Student: The target is a Mor transcription activator domain-containing protein from Rhodocyclales: MTPELLAELSRYPMFPRTAVDLVRVAGIEGAAALITAWPGQEWPAPTRPGGSNAQGARRWEQLVEIVGADIAKRIVKWCGGGMLIVPNLKMVLHQRNQEVIRSEYDALIRGGYSSPEAVFELGIKYNLNGRAIERIVRQPDTELTQPLGQGCLF

The starting design is a 77-residue minibinder: MKKYKPTKISFNKKKPKEEAKKHFKKALEEALEKQEDNPDQGYVPYEKGDKLIIMLFYEDKDEKDPDTALVEAELEK

The two are predicted to dock like this:
């Protein structure tokens, strides 16, 4: 998980609240590092930076190794001895991959492929059967991306 | 201080709330001026090369499903 990919995933409807919270407390780089290191894990935070006993000290050192001391301090203060929930982002990655497949399908059709030819090529590329590809390409995209410029909302 | 020009925005929702869009505009202006993370004001910037990526977020107190936006900005000369 790179910071760039994590940021890209944030524009998808399935981007989970836990990932939003993690980015807010750890920043994009810290959140990406945690998701890479501890995908889908629930990590019991020490009650304070550095911990108050041997177990807390080990947990503190684990976190510092991943995100550095400054970000680790922010996370531990935020958790207050509770659980840190680290998403794996599997559902939002799946949503993004479906969008990529749809974009590639449209490009193949514009490039002269028949629908069956495009479905076959994408099935090979993404290791999915033809019914799965057909279901994906039948769905509309769910995101709105717009250029910023004169007359734009921003 | 580096100057960035926003070039595109993406929303997590097809129809973002009007309150969210108003907040995003304000947060984006502040993010471009300060270029520091301020999660309490609803933005987290990430600088890479000549690009600035800004994650914007807005949540209603009564909702569990936050509005988010992603802005890409490019460095001006």
């Amino acid at each position: 998980m790179t910071p760039e990919l994590l940021a890209e995933l944030s524009r998808y409807p399935m981007f989970p609240r836990t990932a939003v919270d993690l980015v807010r407390v750890a920043g994009i780089e810290g959140a990406a590092a945690l998701i890479t290191a501890w995908p889908g894990q629930e990590w019991p935070a020490p009650t304070r930076p550095g911990g108050s006993n041997a177990q807390g000290a080990r947990r503190w050192e684990q976190l510092v190794e991943i995100v550095g001391a400054d970000i680790a301090k922010r996370i531990v203060k935020w958790c207050g001895g509770g659980m840190l929930i680290v998403p794996n982002l599997k559902m939002v990655l799946h949503q993004r991959n479906q969008e990529v497949i749809r974009s590639e399908y449209d490009a193949l059709i514009r490039g002269g492929y028949s629908s069956p030819e495009a479905v076959f090529e994408l099935g090979i590329k993404y290791n999915l059967n033809g019914r799965a590809i057909e279901r994906i390409v039948r769905q509309p995209d769910t995101e709105l991306t717009q250029p910023l410029g004169q007359g734009c909302l921003f | 201080m580096k100057k960035y020009k926003p070039t595109k925005i993406s929303f997590n929702k097809k129809k973002p709330k009007e309150e969210a869009k108003k907040h995003f505009k304000k947060a984006l202006e502040e993010a471009l001026e300060k270029q520091e993370d301020n999660p309490d004001q609803g933005y987290v910037p990430y600088e890479k090369g000549d690009k600035l990526i800004i994650m914007l977020f807005y949540e209603d107190k009564d909702e569990k499903d936050p509005d988010t936006a992603l802005v890409e900005a490019e460095l001006e000369k």

Where do they meet?

Tutor: The binder's first strand pairs with the backbone of target residues L144 to L148, and its I9, F11 and F24 gather around target F154. Its other strands cover a largely helical surface, where target A7, V23 and I28 lie among the charged E4, R17 and R24. All structures and outcomes here are computed, not measured.

Student: Does D40->E + Y46->L make the binder less effective?

Tutor: No, it is predicted to be more effective, and this mutant becomes the baseline. In strand 2, leucine keeps the tyrosine's packing against target P3 and I28 but gives up E29 and a hydrogen bond to E4. The loop glutamate just reaches target R24, where aspartate had no steady partner, and binder K48 gains a salt bridge to target E8. Neither replacement can be credited alone.

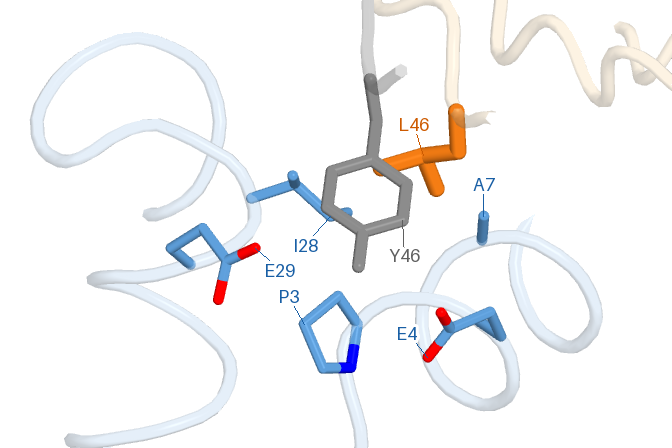
Y46->L beside target P3, E4, A7, I28 and E29, with the old side chain gray, the new one orange and target residues blue. These views use one predicted model apiece and draw its polar contacts as dashes; the text follows the consensus of the predictions, so the two can differ.

Student: Does binding survive P39->H + M55->N intact?

Tutor: No, predicted binding weakens sharply, with no reliable placement for the binder. In the baseline, loop residue P39 rests on target V23 and R24, while M55 in strand 3 contacts target A7, S10, F15 and V23. Polar replacements probably suit this largely nonpolar patch poorly, though either could be responsible.

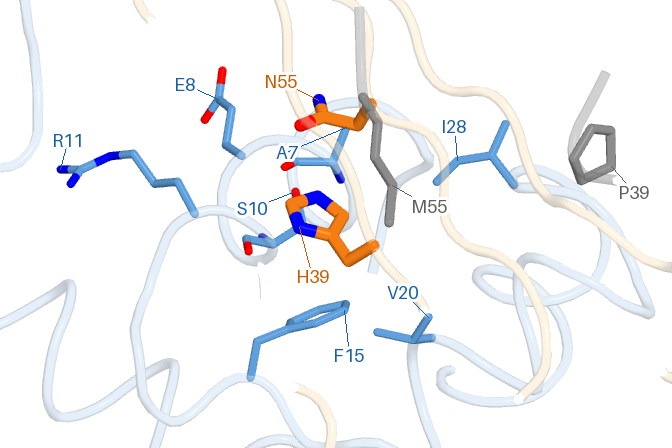
P39->H + M55->N laid onto the baseline pose, with target A7, E8, S10, R11, F15, V20 and I28.

Student: Is the binder's S10->E harmful or helpful to the complex?

Tutor: Very harmful in the prediction, which yields no convincing complex. This strand 1 serine fits against target R11 and T145 and hydrogen-bonds to the latter. Glutamate may be too long to do that, despite the positive charge nearby.

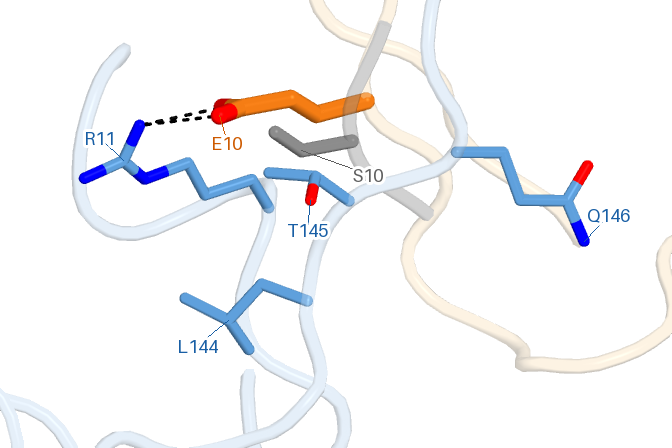
S10->E with target R11, L144, T145 and Q146.

Student: Is the P66->Y mutant a stronger binder than the baseline?

Tutor: Yes, it is predicted to be stronger, and it is carried forward. Tyrosine in strand 4 retains the proline's contacts with target R17 and V20 and adds hydrogen bonds to D21 and R24. A ring that packs while extending a polar tip seems to suit this mixed surface. Binder E59 also loses both a salt bridge to target R17 and an unfavorable approach to target D21.

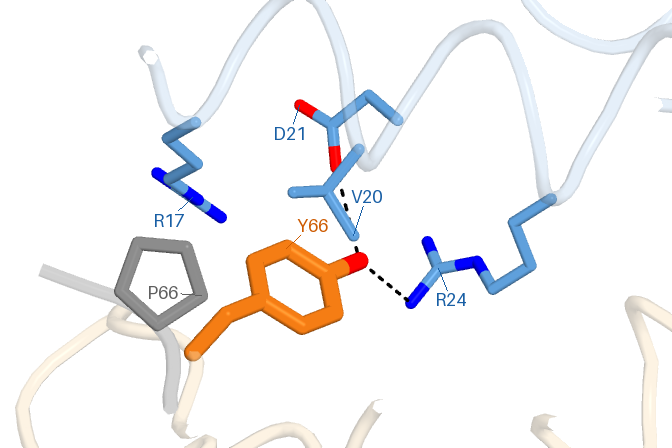
P66->Y with target R17, V20, D21 and R24.

Student: Does T68->I make the binder less effective?

Tutor: No, it is modelled as about equally effective, so the baseline stays. This strand 4 position trades a hydrogen bond to the backbone of target S10 for packing against the same residue. The two may be of similar value.

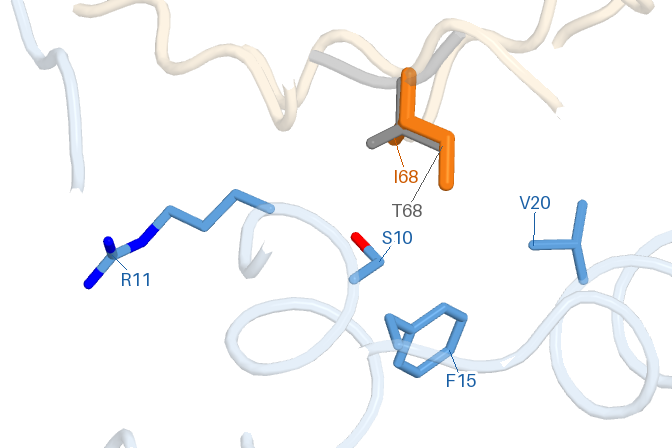
T68->I with target S10, R11, F15 and V20.

Student: Does binding survive D65->N intact?

Tutor: Yes, predicted binding is essentially unchanged, and the replacement is not kept. The strand 4 aspartate has no steady target partner, and asparagine only grazes target R17, so this charge appears to matter little.

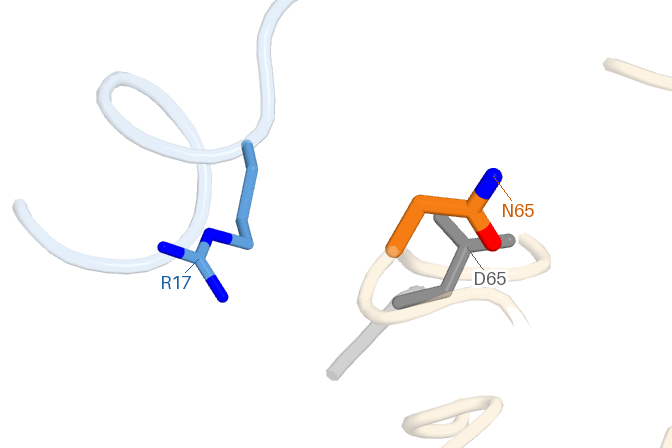
D65->N near target R17.

Student: Is K48->I + E59->Q harmful or helpful?

Tutor: Harmful, by the prediction. Binder K48 in strand 2 forms a salt bridge with target E8, and E59 in strand 3 forms one with target R24. Isoleucine instead lies against target E4, while glutamine only brushes target R17 and R24. Losing the charge pairs is a plausible cause, but their separate costs are unknown.

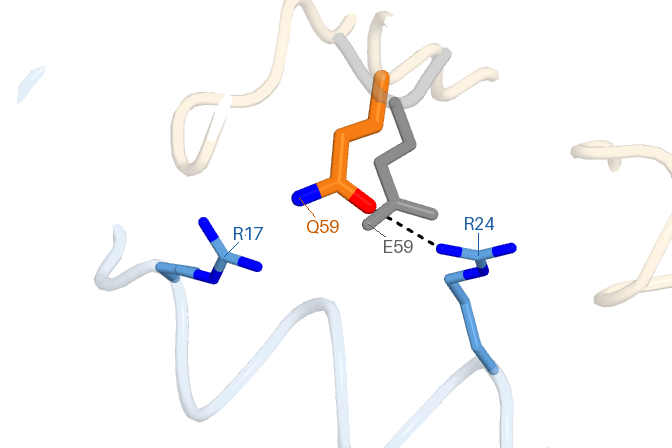
E59->Q with target R17 and R24.

Student: Does K8->Y + V44->I give a stronger binder than the baseline?

Tutor: No, it is predicted to be weaker, and it docks differently. Binder position 8 in strand 1 leaves target T145 for R17, and position 44 in strand 2 loses its hold on target I28. Because the whole binder moves, these shifts could be consequences as much as causes.

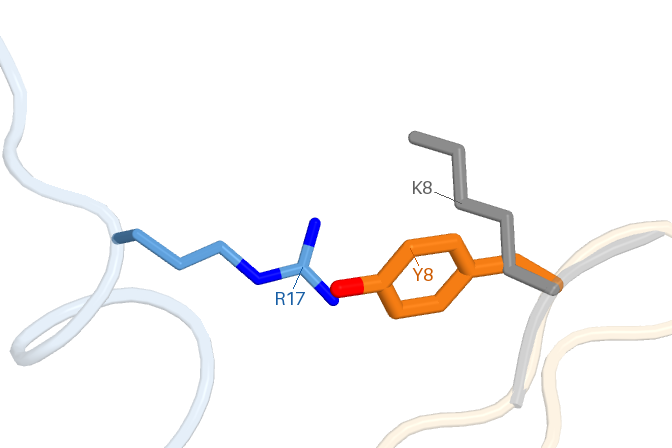
K8->Y near target R17, with the old binder laid onto the new pose.

Student: Does I9->W + S10->V render the binder less effective?

Tutor: Yes, far less effective in the model. Binder I9 nestles among target Q146, L148, L153 and F154, whereas tryptophan keeps only L153. Valine still meets target R11 but lacks the hydroxyl that bonded to T145. Strand 1 also loses its backbone hydrogen bonds to target L144, Q146 and L148, suggesting that one or both side chains disrupt the strand pairing.

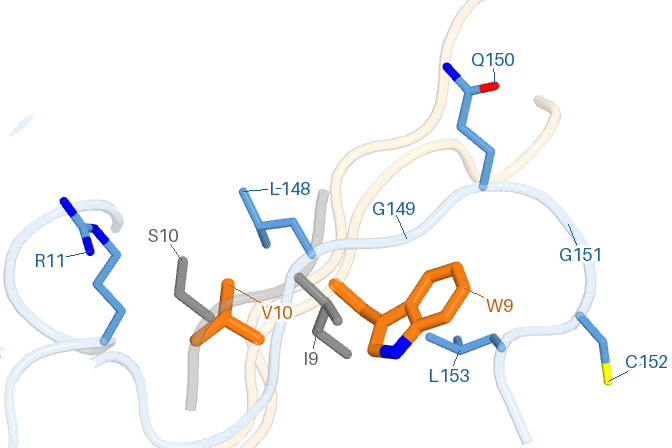
I9->W + S10->V with target R11 and L148 through L153.

Student: Does binding come through E40->W intact?

Tutor: No, it is expected to weaken. The loop glutamate hardly reaches target R24, while tryptophan lies against both R24 and V25. Binder I9 and P39 lose packing with target Q146 and V23, respectively, but the contacts do not clearly explain the decline.

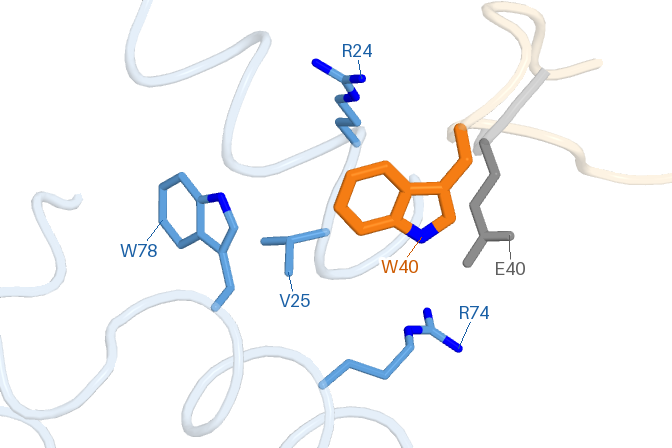
E40->W with target R24, V25, R74 and W78.

Student: Does L70->H harm or help the complex?

Tutor: Neither; it is computed to be roughly neutral, and leucine stays. Histidine in strand 4 covers the same target residues, A7, E8 and R11. That partly charged setting may explain why a more polar side chain is tolerated.

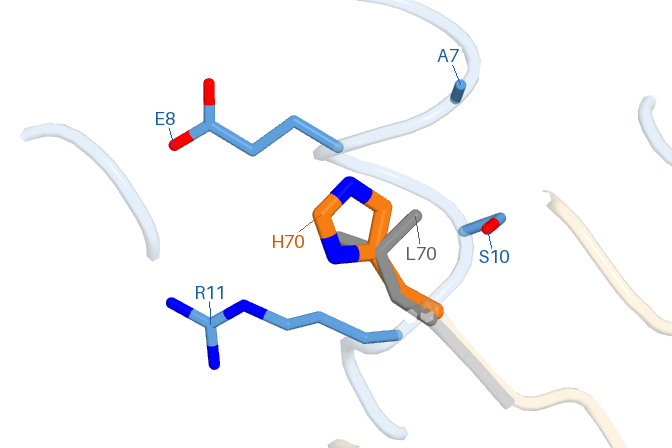
L70->H with target A7, E8, S10 and R11.

Student: Is the I9->L mutant stronger than the baseline?

Tutor: No, it is predicted to be equivalent and is not adopted. Leucine gives up packing against target Q146 and L153 but preserves the backbone bond to Q146 and the contacts with L148 and F154. A similarly sized aliphatic residue seems sufficient here.

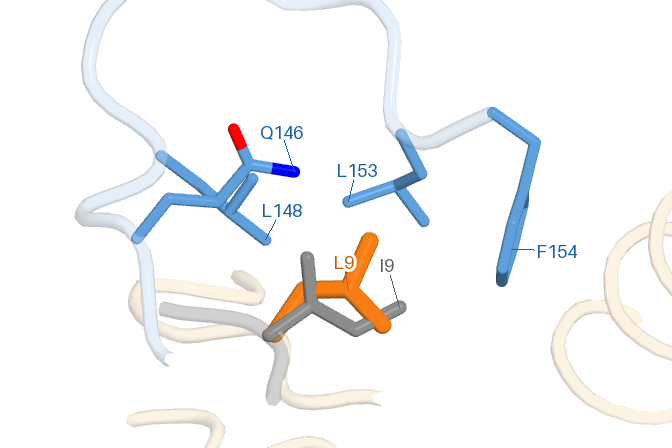
I9->L with target Q146, L148, L153 and F154.

Student: Does L70->I make the binder less effective?

Tutor: No, it is modelled as about equally effective, leaving the baseline unchanged. Isoleucine meets target A7, E8 and R11 just as leucine does, so the different branching appears easy to accommodate.

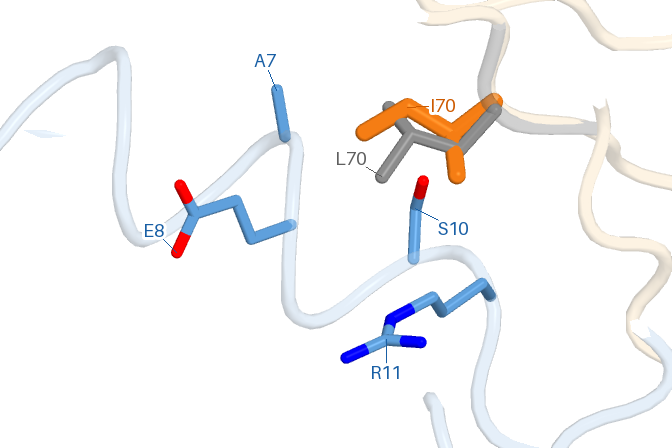
L70->I with target A7, E8, S10 and R11.

Student: Does binding survive P45->V intact?

Tutor: Yes, and it is predicted to improve, making this the new baseline. The proline has no steady target contact, and valine only skims target I28. However, neighboring binder L46 gains target E4 and E29, and binder M55 exchanges target A7 for V20. The benefit may be indirect: valine favors strand geometry and restores the backbone NH that proline lacks, which could settle strand 2.

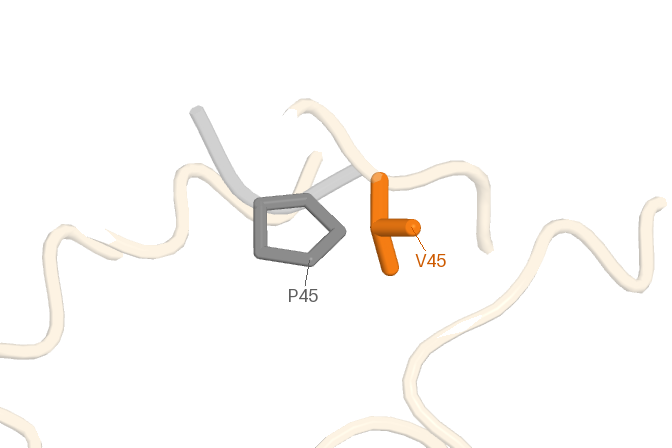
P45->V, with no target residue close enough to be drawn.

Student: Is K64->Q + L70->T harmful or helpful?

Tutor: It is predicted to be severely harmful, leaving no trustworthy docked structure. In the baseline's strand 4, K64 makes a backbone hydrogen bond to target R17, and L70 rests on target A7. Since histidine and isoleucine are tolerated at 70, threonine might simply be too small, but the replacement at 64 could equally be responsible.

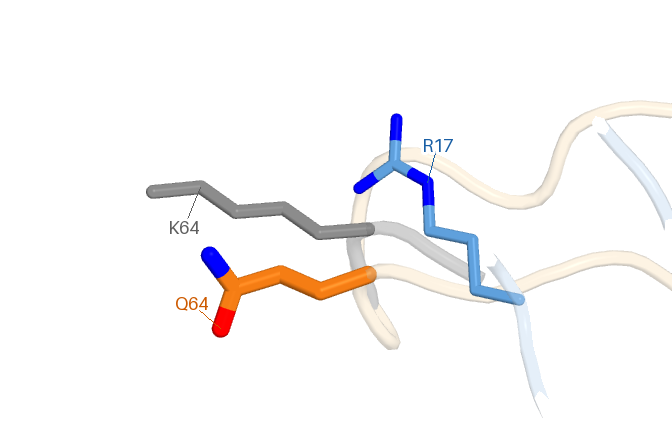
K64->Q laid onto the baseline pose, near target R17.

Student: Is the Q41->A mutant a stronger binder than the baseline?

Tutor: No, predicted binding is about the same, and glutamine stays. Neither side chain makes steady contact with the target from this loop, which probably explains the indifference.

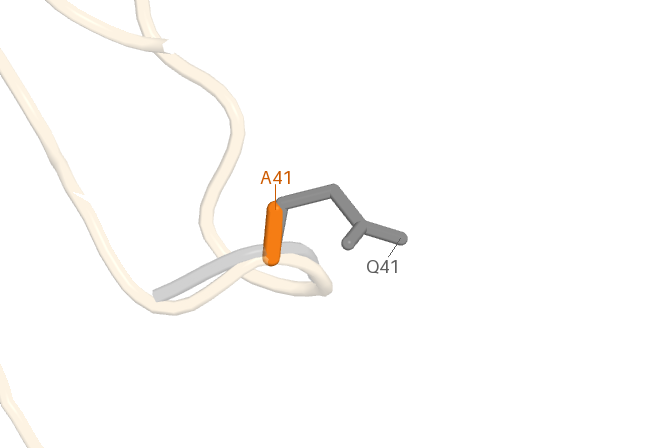
Q41->A, with no target residue close enough to be drawn.

Student: Does D65->N make the current baseline less effective?

Tutor: No, it is again computed to be about equally effective and is left out. Aspartate and asparagine now both make only glancing contact with target R17.

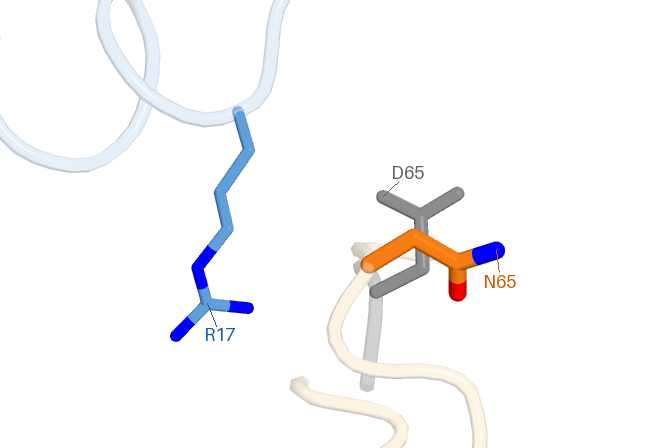
D65->N beside target R17.

Student: Which design is best overall?

Tutor: The one carrying D40->E + P45->V + Y46->L + P66->Y. It is predicted to bind far better than the start, with a confidently modelled interface.

Its sequence is: MKKYKPTKISFNKKKPKEEAKKHFKKALEEALEKQEDNPEQGYVVLEKGDKLIIMLFYEDKDEKDYDTALVEAELEK

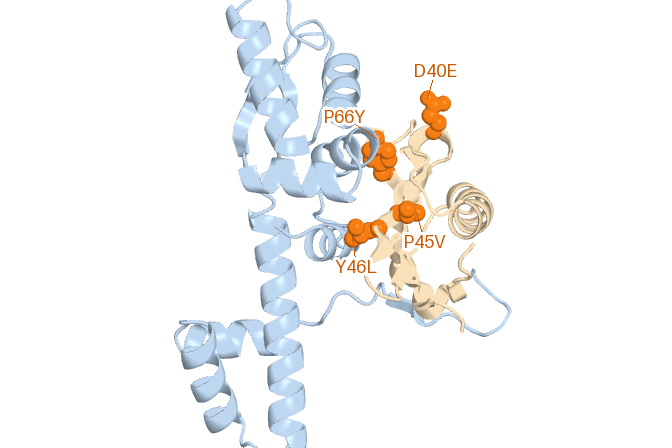
The whole final complex, with the target pale blue, the binder pale orange and side chains that differ from the start as orange spheres.

Student: What does this target want from a binder?

Tutor: The predictions favor a first strand whose residues 7, 9 and 11 pair with the target's backbone. It works best with isoleucine or leucine at 9, serine at 10 to bond with target T145, and nonpolar F11, F24 and L28 around target F154.

Against the target's helices, they favor methionine at binder position 55 over target V20 and V23, and tyrosine at 66 reaching target D21 and R24. Strand 2 does well with valine in place of proline at 45, beside a leucine at 46 that covers target P3 and I28. Keeping binder K48 and E59 opposite complementary charges also looks useful. Binder positions 41, 65 and 68 show some freedom, and 70 accepts leucine, isoleucine or histidine.

The predictions disfavor glutamate at 10 and tryptophan at 40, even though the latter touches more of the target. Large aromatics at 8 or 9, asparagine at 55 and threonine at 70 also deserve caution, although each appears only alongside another replacement.